A methionine sits in a helix near the start of the target's chain, an oily side chain among mostly charged and polar neighbors. The target is the large ribosomal subunit protein uL29 from an unclassified Candidatus Omnitrophota, and the binder is a nanobody.

Target sequence: MKAHQLRMLSKEELRNRLRELKKEIMELNFQKKTAKVEKPHLFKEKRREVARILTILKEKENEKD

Starting nanobody: QVQLQESGGGLVQAGGSLRLSCAASERPVDDFTMGWFRQAPGREREFLAQIRPRSDRTYYAESVKDRTTISRDNAKNTVYLEMNNLNADDTGIYFCAALDIKYGNPGLAELYWGQGTQVTVSS

Folding the sequences together gives this model.
């Protein structure tokens, strides 16, 4: 997701997206260990999105749920 | 589908206030997380404020939260941005945005933009 969309999400929606991304990253890591790496750029992009979400969650720390 | 049209931009004196409107058509604004962004020349779009669907919950960027208010009028199907104590750094194009999070799933989210309205702050 792009940063503009992420900033429009609630904390709960961000946590759900984070959970999904962690699963996708684990799947890509498994592919690397089995020498099935076809799209290494996707791994980097997903890690960048995780970092953006964690930053935004920190900013929203005082937001009411 | 939702169509958004911003209005209320123009020339404003430093220290003054802006009041922007974002009229929506085809779907209620209450169906979306509605937000405001702005873009100064040569910079990326900056998030300013959002208001949640079916709720009065709002969230503001830290840099503007002390002088900014977002609000919604469902009867007019319109979202507003008020910002006080303007300065030259507030000059830019202001965009309304609507985020549709289908079935509560961020992975299915769609973001719609208005055309933008120019705000210019002069001394």
């Amino acid at each position: 997701m792009k940063a503009h969309q992420l900033r429009m999400l609630s904390k709960e929606e961000l946590r759900n997206r984070l959970r999904e991304l962690k699963k996708e990253i684990m799947e890509l890591n498994f592919q690397k260990k089995t020498a099935k790496v076809e799209k290494p750029h996707l791994f980097k992009e997903k890690r960048r999105e995780v970092a953006r979400i964690l930053t935004i969650l920190k900013e929203k720390e005082n937001e009411k749920d | 589908q939702v169509q958004l049209q911003e209005s209320g931009g123009g020339l404003v004196q430093a220290g003054g206030s802006l009041r922007l409107s974002c009229a929506a058509s085809e779907r209620p604004v209450d169906d979306f997380t509605m937000g405001w962004f702005r873009q100064a020349p040569g910079r990326e779009r900056e998030f300013l404020a959002q208001i949640r669907p079916r709720s009065d919950r709002t969230y503001y960027a830290e840099s503007v939260k002390d002088r900014t208010t977002i609000s919604r009028d469902n009867a007019k199907n319109t979202v507003y941005l008020e910002m006080n104590n303007l300065n030259a750094d507030d000059t830019g194009i202001y965009f309304c945005a609507a985020l549709d999070i289908k079935y509560g799933n961020p992975g299915l989210a769609e973001l719609y933009w208005g055309q933008g309205t120019q705000v210019t702050v002069s001394s």

Every structure and binding outcome here is computed, and none is measured. Residues are numbered sequentially along each chain, without an antibody scheme. Each round edits the working design, the best nanobody so far, and is judged against it. The starting nanobody has no reliably predicted position on the target.

## Round 1

Problem: What do Gly35→Ser in the CDR1 loop and Tyr59→Asn in CDR2 do together?

Solution: The variant is predicted to bind more weakly and is dropped. Neither version docks convincingly, so contacts cannot explain the difference.

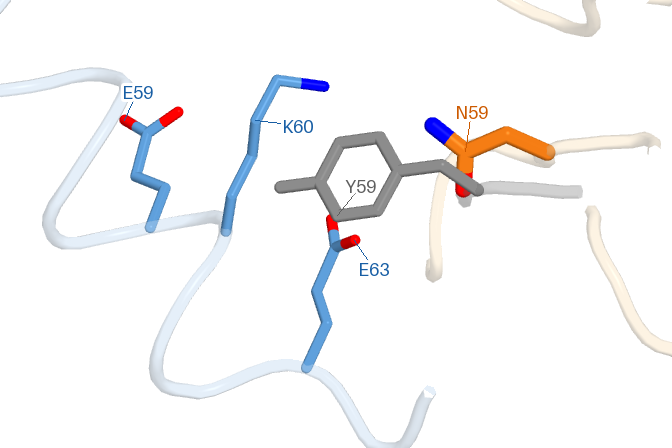
Tyr59→Asn beside target Glu59, Lys60 and Glu63, with the old side chain gray, the new one orange and target residues blue. Here and below, any dashes link polar atoms that lie close in one sampled model; the text goes by what most predictions agree on, which may be fewer bonds.

## Round 2

Problem: How does the nanobody take Met34→Val in CDR1?

Solution: It is predicted to bind more weakly, so Met34 stays. Valine is shorter and branched, but with both poses uncertain, the cause is unclear.

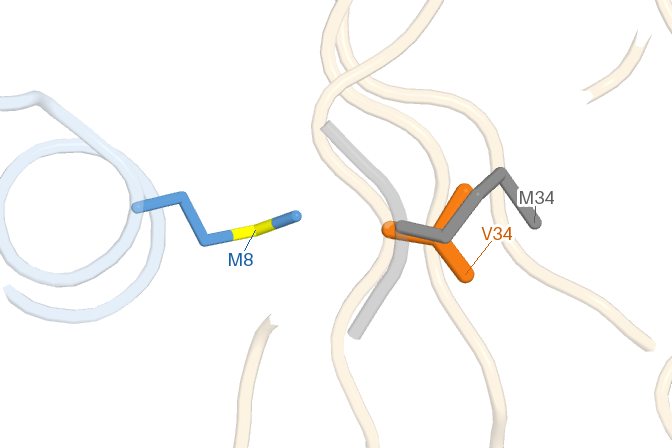
Met34→Val with target Met8.

## Round 3

Problem: What follows from Asn105→Ile in CDR3?

Solution: Tighter binding is predicted, and this becomes the working design. A credible pose now appears, although Ile105 only grazes target Glu20. Replacing a polar amide with a branched hydrocarbon may favor a loop shape that presents its neighbors: binder Pro106 lies against target Glu13, Asn16 and Arg17.

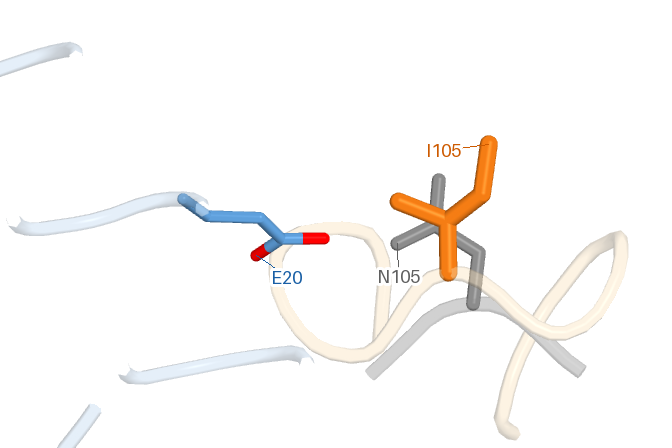
Asn105→Ile with target Glu20.

## Round 4

Problem: What is the effect of Pro106→His in CDR3?

Solution: The design is predicted to bind much more weakly, and proline stays. The pose that holds Pro106 against the target helix at Glu13, Asn16 and Arg17 becomes unreliable. Histidine's larger, polar ring may fit poorly there.

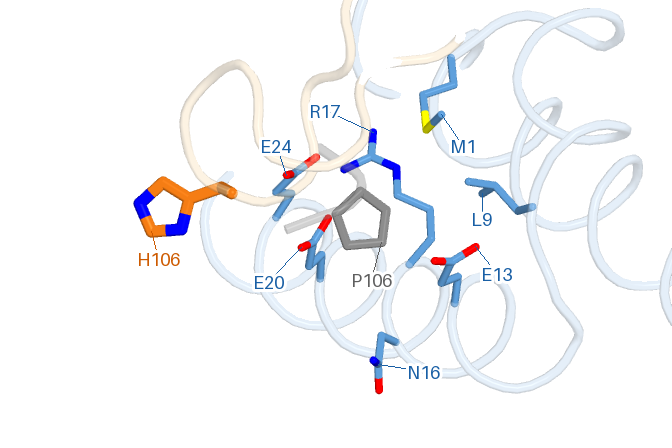
Pro106→His, laid onto the earlier design's pose, with target Glu13, Asn16, Arg17 and Glu20.

## Round 5

Problem: How do Arg57→Ser in CDR2 and Gly107→Ala in CDR3 fare?

Solution: The pair is predicted to bind more weakly and is set aside. Beforehand, Arg57 rests on target Lys64 and hydrogen-bonds to its backbone, while the Gly107 backbone bonds to target Glu20. Afterward, no dependable pose remains. Serine lacks arginine's reach, but either edit could be responsible.

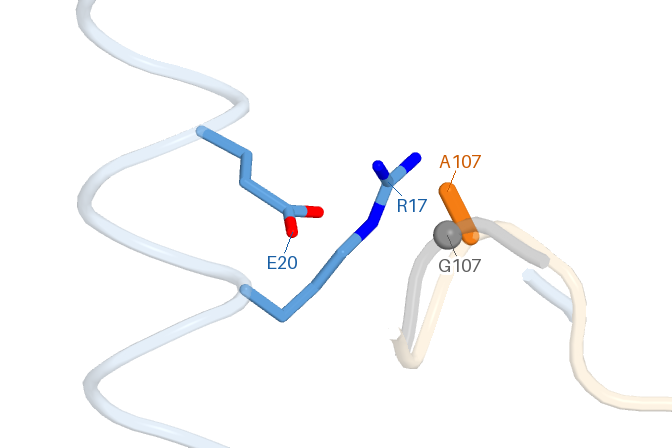
Gly107→Ala with target Arg17 and Glu20.

## Round 6

Problem: What about Pro106→Met in CDR3?

Solution: Much weaker binding is predicted, and the edit is discarded. As with histidine, the model can no longer place the nanobody with confidence. Methionine is nonpolar, so polarity cannot explain both results. The spot beside target Glu13, Asn16 and Arg17 may need a compact residue that restrains the loop.

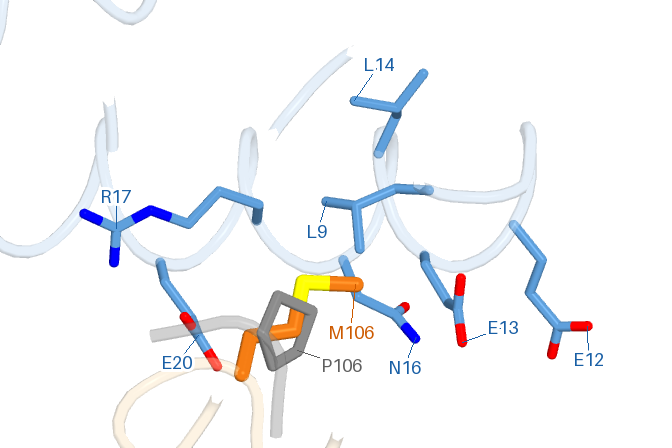
Pro106→Met with target Glu13, Asn16, Arg17 and Glu20.

## Round 7

Problem: What does Thr58→Ala do in CDR2?

Solution: The variant is predicted to bind about as tightly, and Thr58 stays. Threonine only brushes target Glu63, and alanine makes no lasting contact. Binder Gln50 gains a hydrogen bond to the target's Met8 backbone while some packing elsewhere fades. Position 58 appears peripheral.

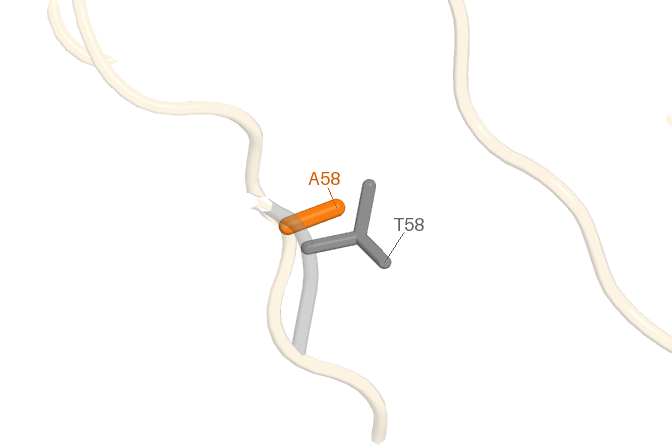
Thr58→Ala, with no target residue close enough to be drawn.

## Round 8

Problem: What comes of Gly107→Ala with Leu111→Phe, both in CDR3?

Solution: This pair is predicted to bind more tightly, and both edits enter the working design. Ala107 keeps the backbone hydrogen bond to target Glu20. Where Leu111 touches only target Gln5, Phe111 also reaches Met8, and aromatic rings pack well against methionine. Binder Pro106 trades target Glu13 for Glu20. The ring is a plausible contributor, though neither edit is tested alone.

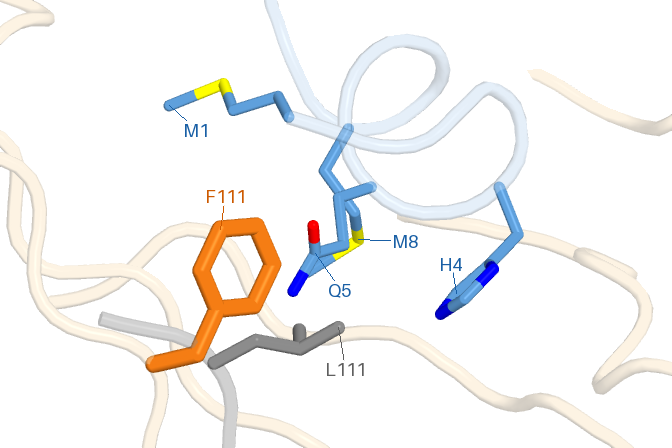
Leu111→Phe with target Met1, His4, Gln5 and Met8.

## Round 9

Problem: How does Tyr59→His in CDR2 compare?

Solution: Predicted binding is weaker, so tyrosine stays. Tyr59 lies against target Lys60. His59 keeps that contact and adds packing and a hydrogen bond with target Glu63. These gains do not explain the result, though an exposed hydrogen bond may be worth little when water competes for both partners.

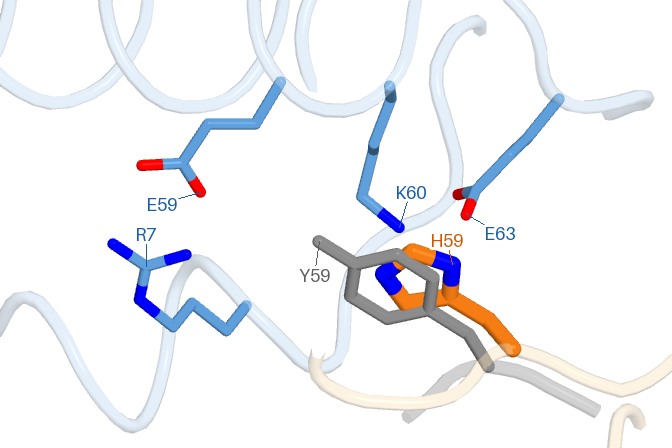
Tyr59→His with target Arg7, Glu59, Lys60 and Glu63.

## Round 10

Problem: What does Met34→Val in CDR1 do in the present working design?

Solution: This time the nanobody is predicted to bind more tightly, and Val34 is carried forward. Either side chain only skims target Met8, and binder Gln50 stops packing against it, so contacts offer no explanation. This position usually faces the nanobody's core and may influence how the loops sit. The contrast with round 2 shows that an edit's effect can depend on the surrounding sequence.

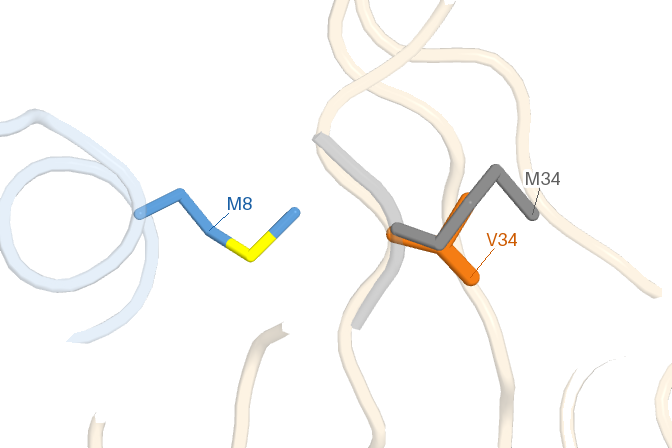
Met34→Val with target Met8.

## Round 11

Problem: What happens with Arg57→Ser in CDR2 plus Ile105→Ser in CDR3?

Solution: Together they are predicted to bind more weakly, and neither is kept. Arg57 hydrogen-bonds to the backbone of target Lys64 and Asp65, whereas Ser57 holds on to nothing. Ser105 turns a glancing contact with target Glu20 into a hydrogen bond, but binder Gln50 loses its bond to target Met8. Both variants with Ser57 fall behind, suggesting that arginine's reach matters, although each carries a second edit.

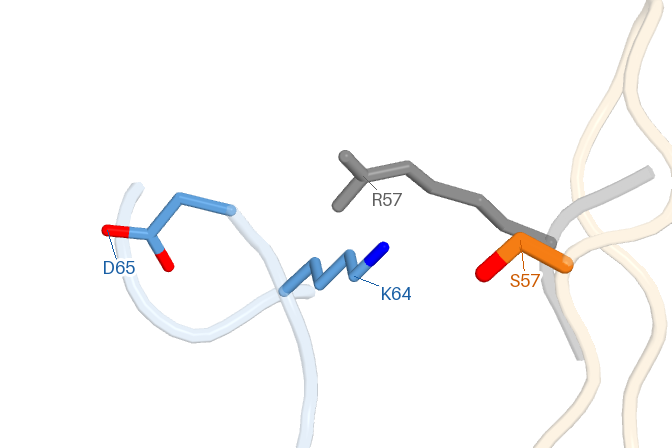
Arg57→Ser with target Lys64 and Asp65.

## Round 12

Problem: Where does Arg52→Thr in CDR2 lead?

Solution: The variant is predicted to bind much more weakly, and Arg52 remains. Arginine does two jobs, hydrogen-bonding to the target's Met8 backbone and forming a salt bridge with target Glu13. With short, uncharged threonine, the pose becomes uncertain, suggesting that these links anchor the nanobody.

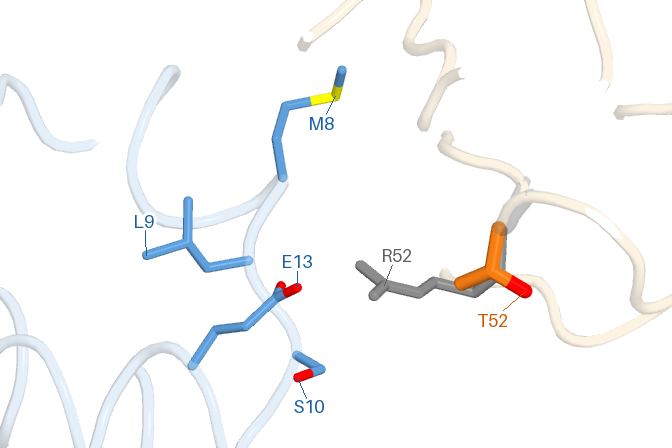
Arg52→Thr, laid onto the earlier design's pose, with target Met8, Leu9, Ser10 and Glu13.

## Round 13

Problem: How do Tyr103→Asp and Phe111→Leu in CDR3 perform?

Solution: Far weaker binding is predicted, and both are dropped. Position 103 makes no persistent contact either way, and Leu111 still meets target Gln5 and Met8. However, the binder's framework residue Phe47 leaves target His4 and Met8, and binder Gln50 swaps its hydrogen bond to Met8 for packing. Leucine may disturb this aromatic patch, or aspartate may be unwelcome near the target's glutamates.

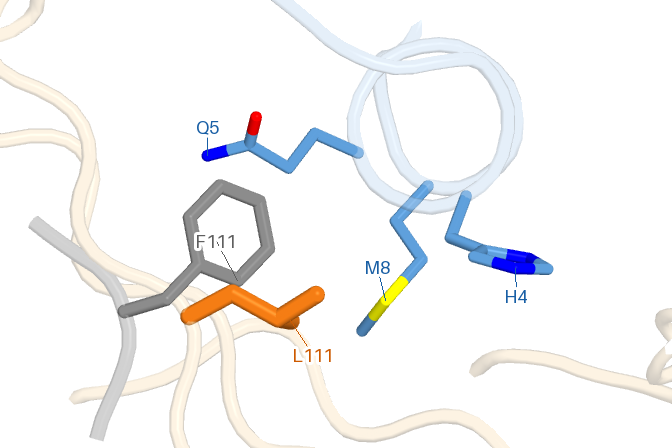
Phe111→Leu with target His4, Gln5 and Met8.

## Round 14

Problem: What is the result of Thr33→Gln in CDR1?

Solution: The design is predicted to bind more weakly, so Thr33 stays. Threonine sits against target Met8, while the longer glutamine hydrogen-bonds to target Glu13 instead. Binder Gln50 again trades its bond to Met8 for packing. A close fit against the methionine seems worth more than the new polar link.

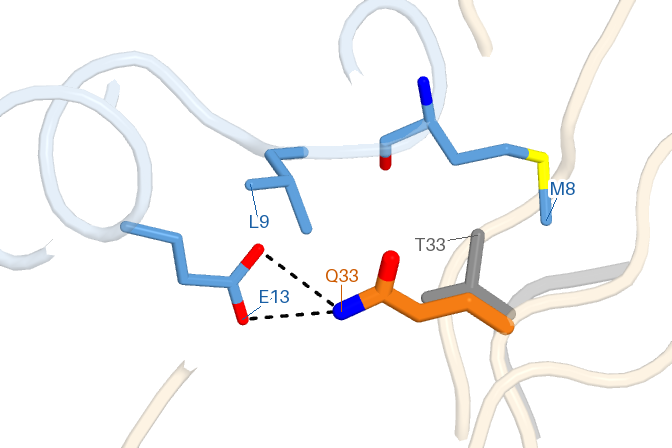
Thr33→Gln with target Met8, Leu9 and Glu13.

## Round 15

Problem: And Thr33→Tyr, at the same CDR1 position?

Solution: Predicted binding is much weaker, and the edit is set aside. Tyr33 settles against target Leu9 and Glu13 in place of Met8, and the pose shifts. Binder Arg52 gains a salt bridge to target Glu12, but framework Arg45 and Phe47 lose target His4, and Phe47 also loses target Arg7. Glutamine and tyrosine together suggest limited room at position 33.

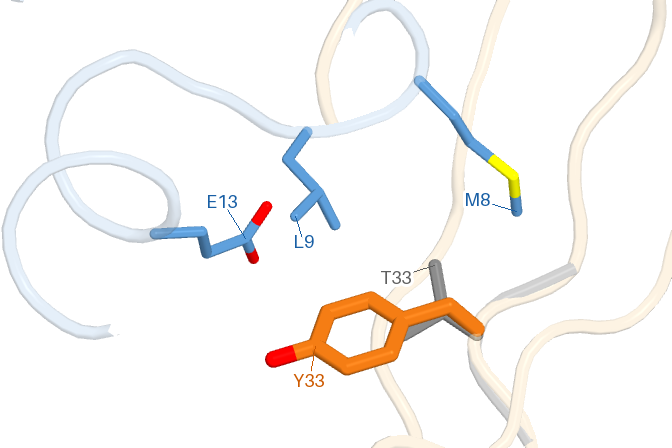
Thr33→Tyr, with the old binder laid onto the new pose, beside target Met8, Leu9 and Glu13.

## Round 16

Problem: What do Ile101→Leu and Phe111→Leu do in CDR3?

Solution: The pair is predicted to bind much more weakly and is not kept. Ile101 touches target Leu9 and Glu13, but Leu101 keeps only Glu13. Leu111 retains target Gln5 and Met8, yet binder Phe47 and Gln50 lose the same contacts as in round 13. That repetition points toward Phe111 supporting the patch, without isolating its effect.

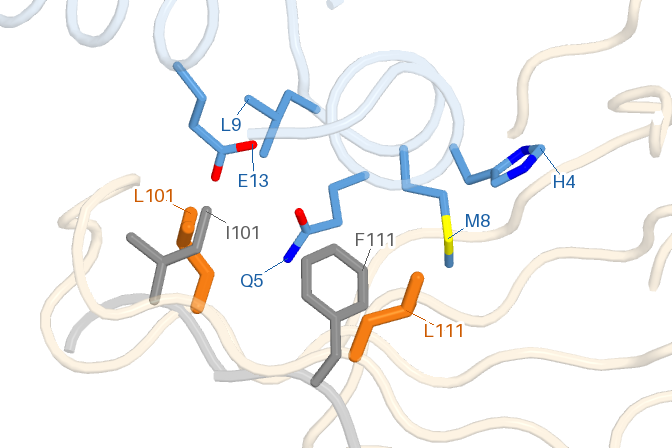
Phe111→Leu and Ile101→Leu with target His4, Gln5, Met8, Leu9 and Glu13.

## Round 17

Problem: How does Lys102→Pro in CDR3 turn out?

Solution: The nanobody is predicted to bind more tightly, and Pro102 joins the working design. Neither residue keeps in contact with the target, so proline may act by stiffening the loop. Binder Tyr59 gains packing on target Arg7 and a hydrogen bond to target Glu59. Binder Gln50 loses its bond to target Met8, which is apparently dispensable here.

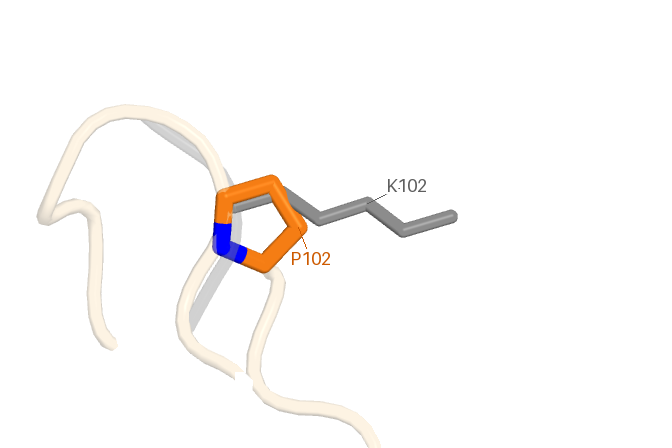
Lys102→Pro, with no target residue near enough to be drawn.

## Round 18

Problem: What follows from Pro106→Tyr with Ala109→Leu in CDR3?

Solution: The variant is predicted to bind much more weakly, and both edits are dropped. Tyr106 keeps target Glu13, Asn16 and Arg17 and adds a backbone hydrogen bond to Arg17, but loses Glu20. Ala109 just grazes target Met1, whereas Leu109 presses against Met1 and Leu9. Despite new bonds elsewhere, binder Phe47 loses target His4, and binder Arg52 loses its bond to target Met8. The added bulk may push these anchors out of place.

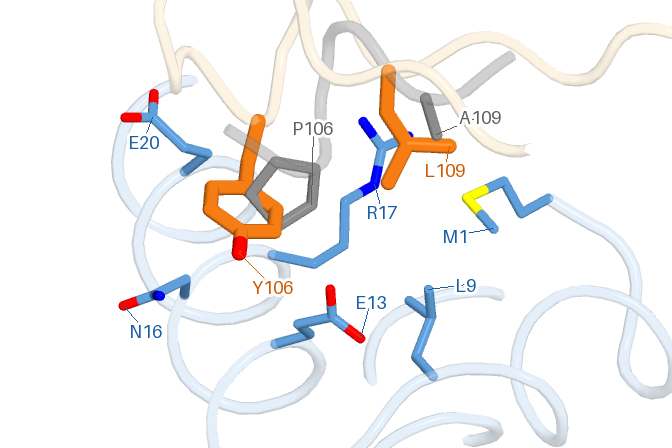
Pro106→Tyr and Ala109→Leu with target Met1, Leu9, Glu13, Asn16, Arg17 and Glu20.

## Round 19

Problem: What comes of Gly104→Arg with Pro106→Val in CDR3?

Solution: Tighter binding is predicted, and both edits are kept. Val106 nestles against target Leu9, Glu13 and Arg17, giving up proline's packing on Asn16 and Glu20. Unlike proline, it has a backbone NH to offer, and its backbone now hydrogen-bonds to Glu20. Gly104 brushes target Asn16, and Arg104 lightly touches Glu20 as well, where its positive charge may help. Binder Gln50 regains its bond to target Met8, and Phe111 reaches target Met1. The credit cannot be divided between the edits.

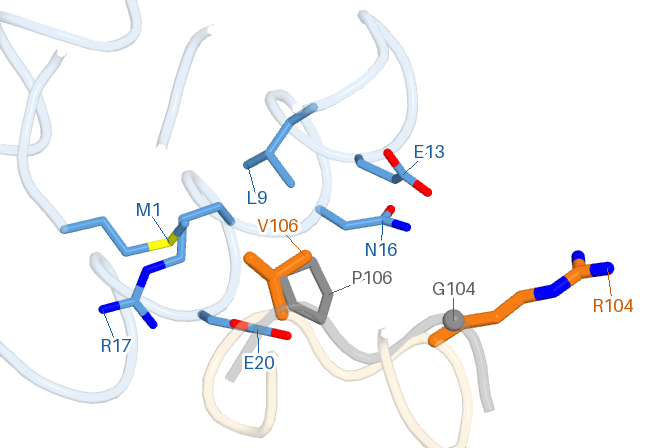
Pro106→Val and Gly104→Arg with target Met1, Leu9, Glu13, Asn16, Arg17 and Glu20.

## The resulting design

The round 19 design is the best overall, carrying Met34→Val, Lys102→Pro, Gly104→Arg, Asn105→Ile, Pro106→Val, Gly107→Ala and Leu111→Phe. It is predicted to bind far more tightly than the starting nanobody, with a confidently modelled interface.

Final sequence: QVQLQESGGGLVQAGGSLRLSCAASERPVDDFTVGWFRQAPGREREFLAQIRPRSDRTYYAESVKDRTTISRDNAKNTVYLEMNNLNADDTGIYFCAALDIPYRIVALAEFYWGQGTQVTVSS

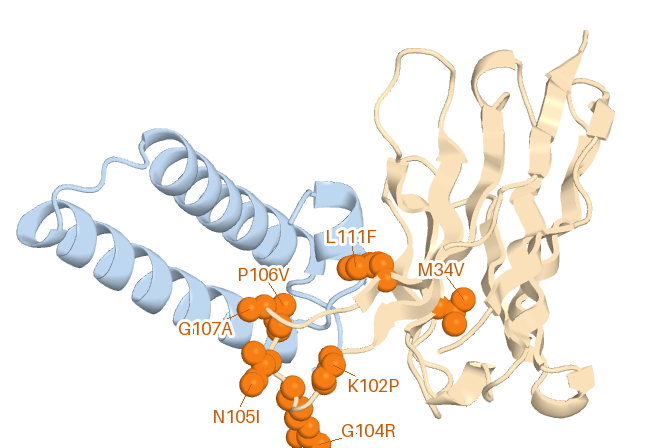
The whole final complex, with the target pale blue, the binder pale orange and the side chains that differ from the start as orange spheres.

## What this target wants

The predictions favor a close, largely nonpolar enclosure for target Met8, supplied by binder Thr33, Phe37, Phe47, Gln50, Leu99 and Phe111. Beside it, target His4 rests against framework Phe37, Arg45, Phe47 and Trp113. The best models have a small residue at binder position 33 and an aromatic ring at 111.

They also favor long, positive side chains in CDR2. Binder Arg52 links target Glu13 and the Met8 backbone, and, less certainly, Arg57 helps by holding the backbone of the target's tail. Binder Tyr59 lies against target Lys60 and Glu63.

Along the target helix from Glu13 to Glu20, the predictions favor compact proline or valine at binder position 106, with the backbone of 106 and 107 bonding to Glu20. Binder Val34, Pro102 and Ile105 seem to help indirectly.

The models discourage larger side chains at binder positions 33 and 106, shortening the CDR2 arginines, and pairs of edits that remove Phe111. They give little reward for an extra hydrogen bond that comes at the cost of the fit around target His4 and Met8.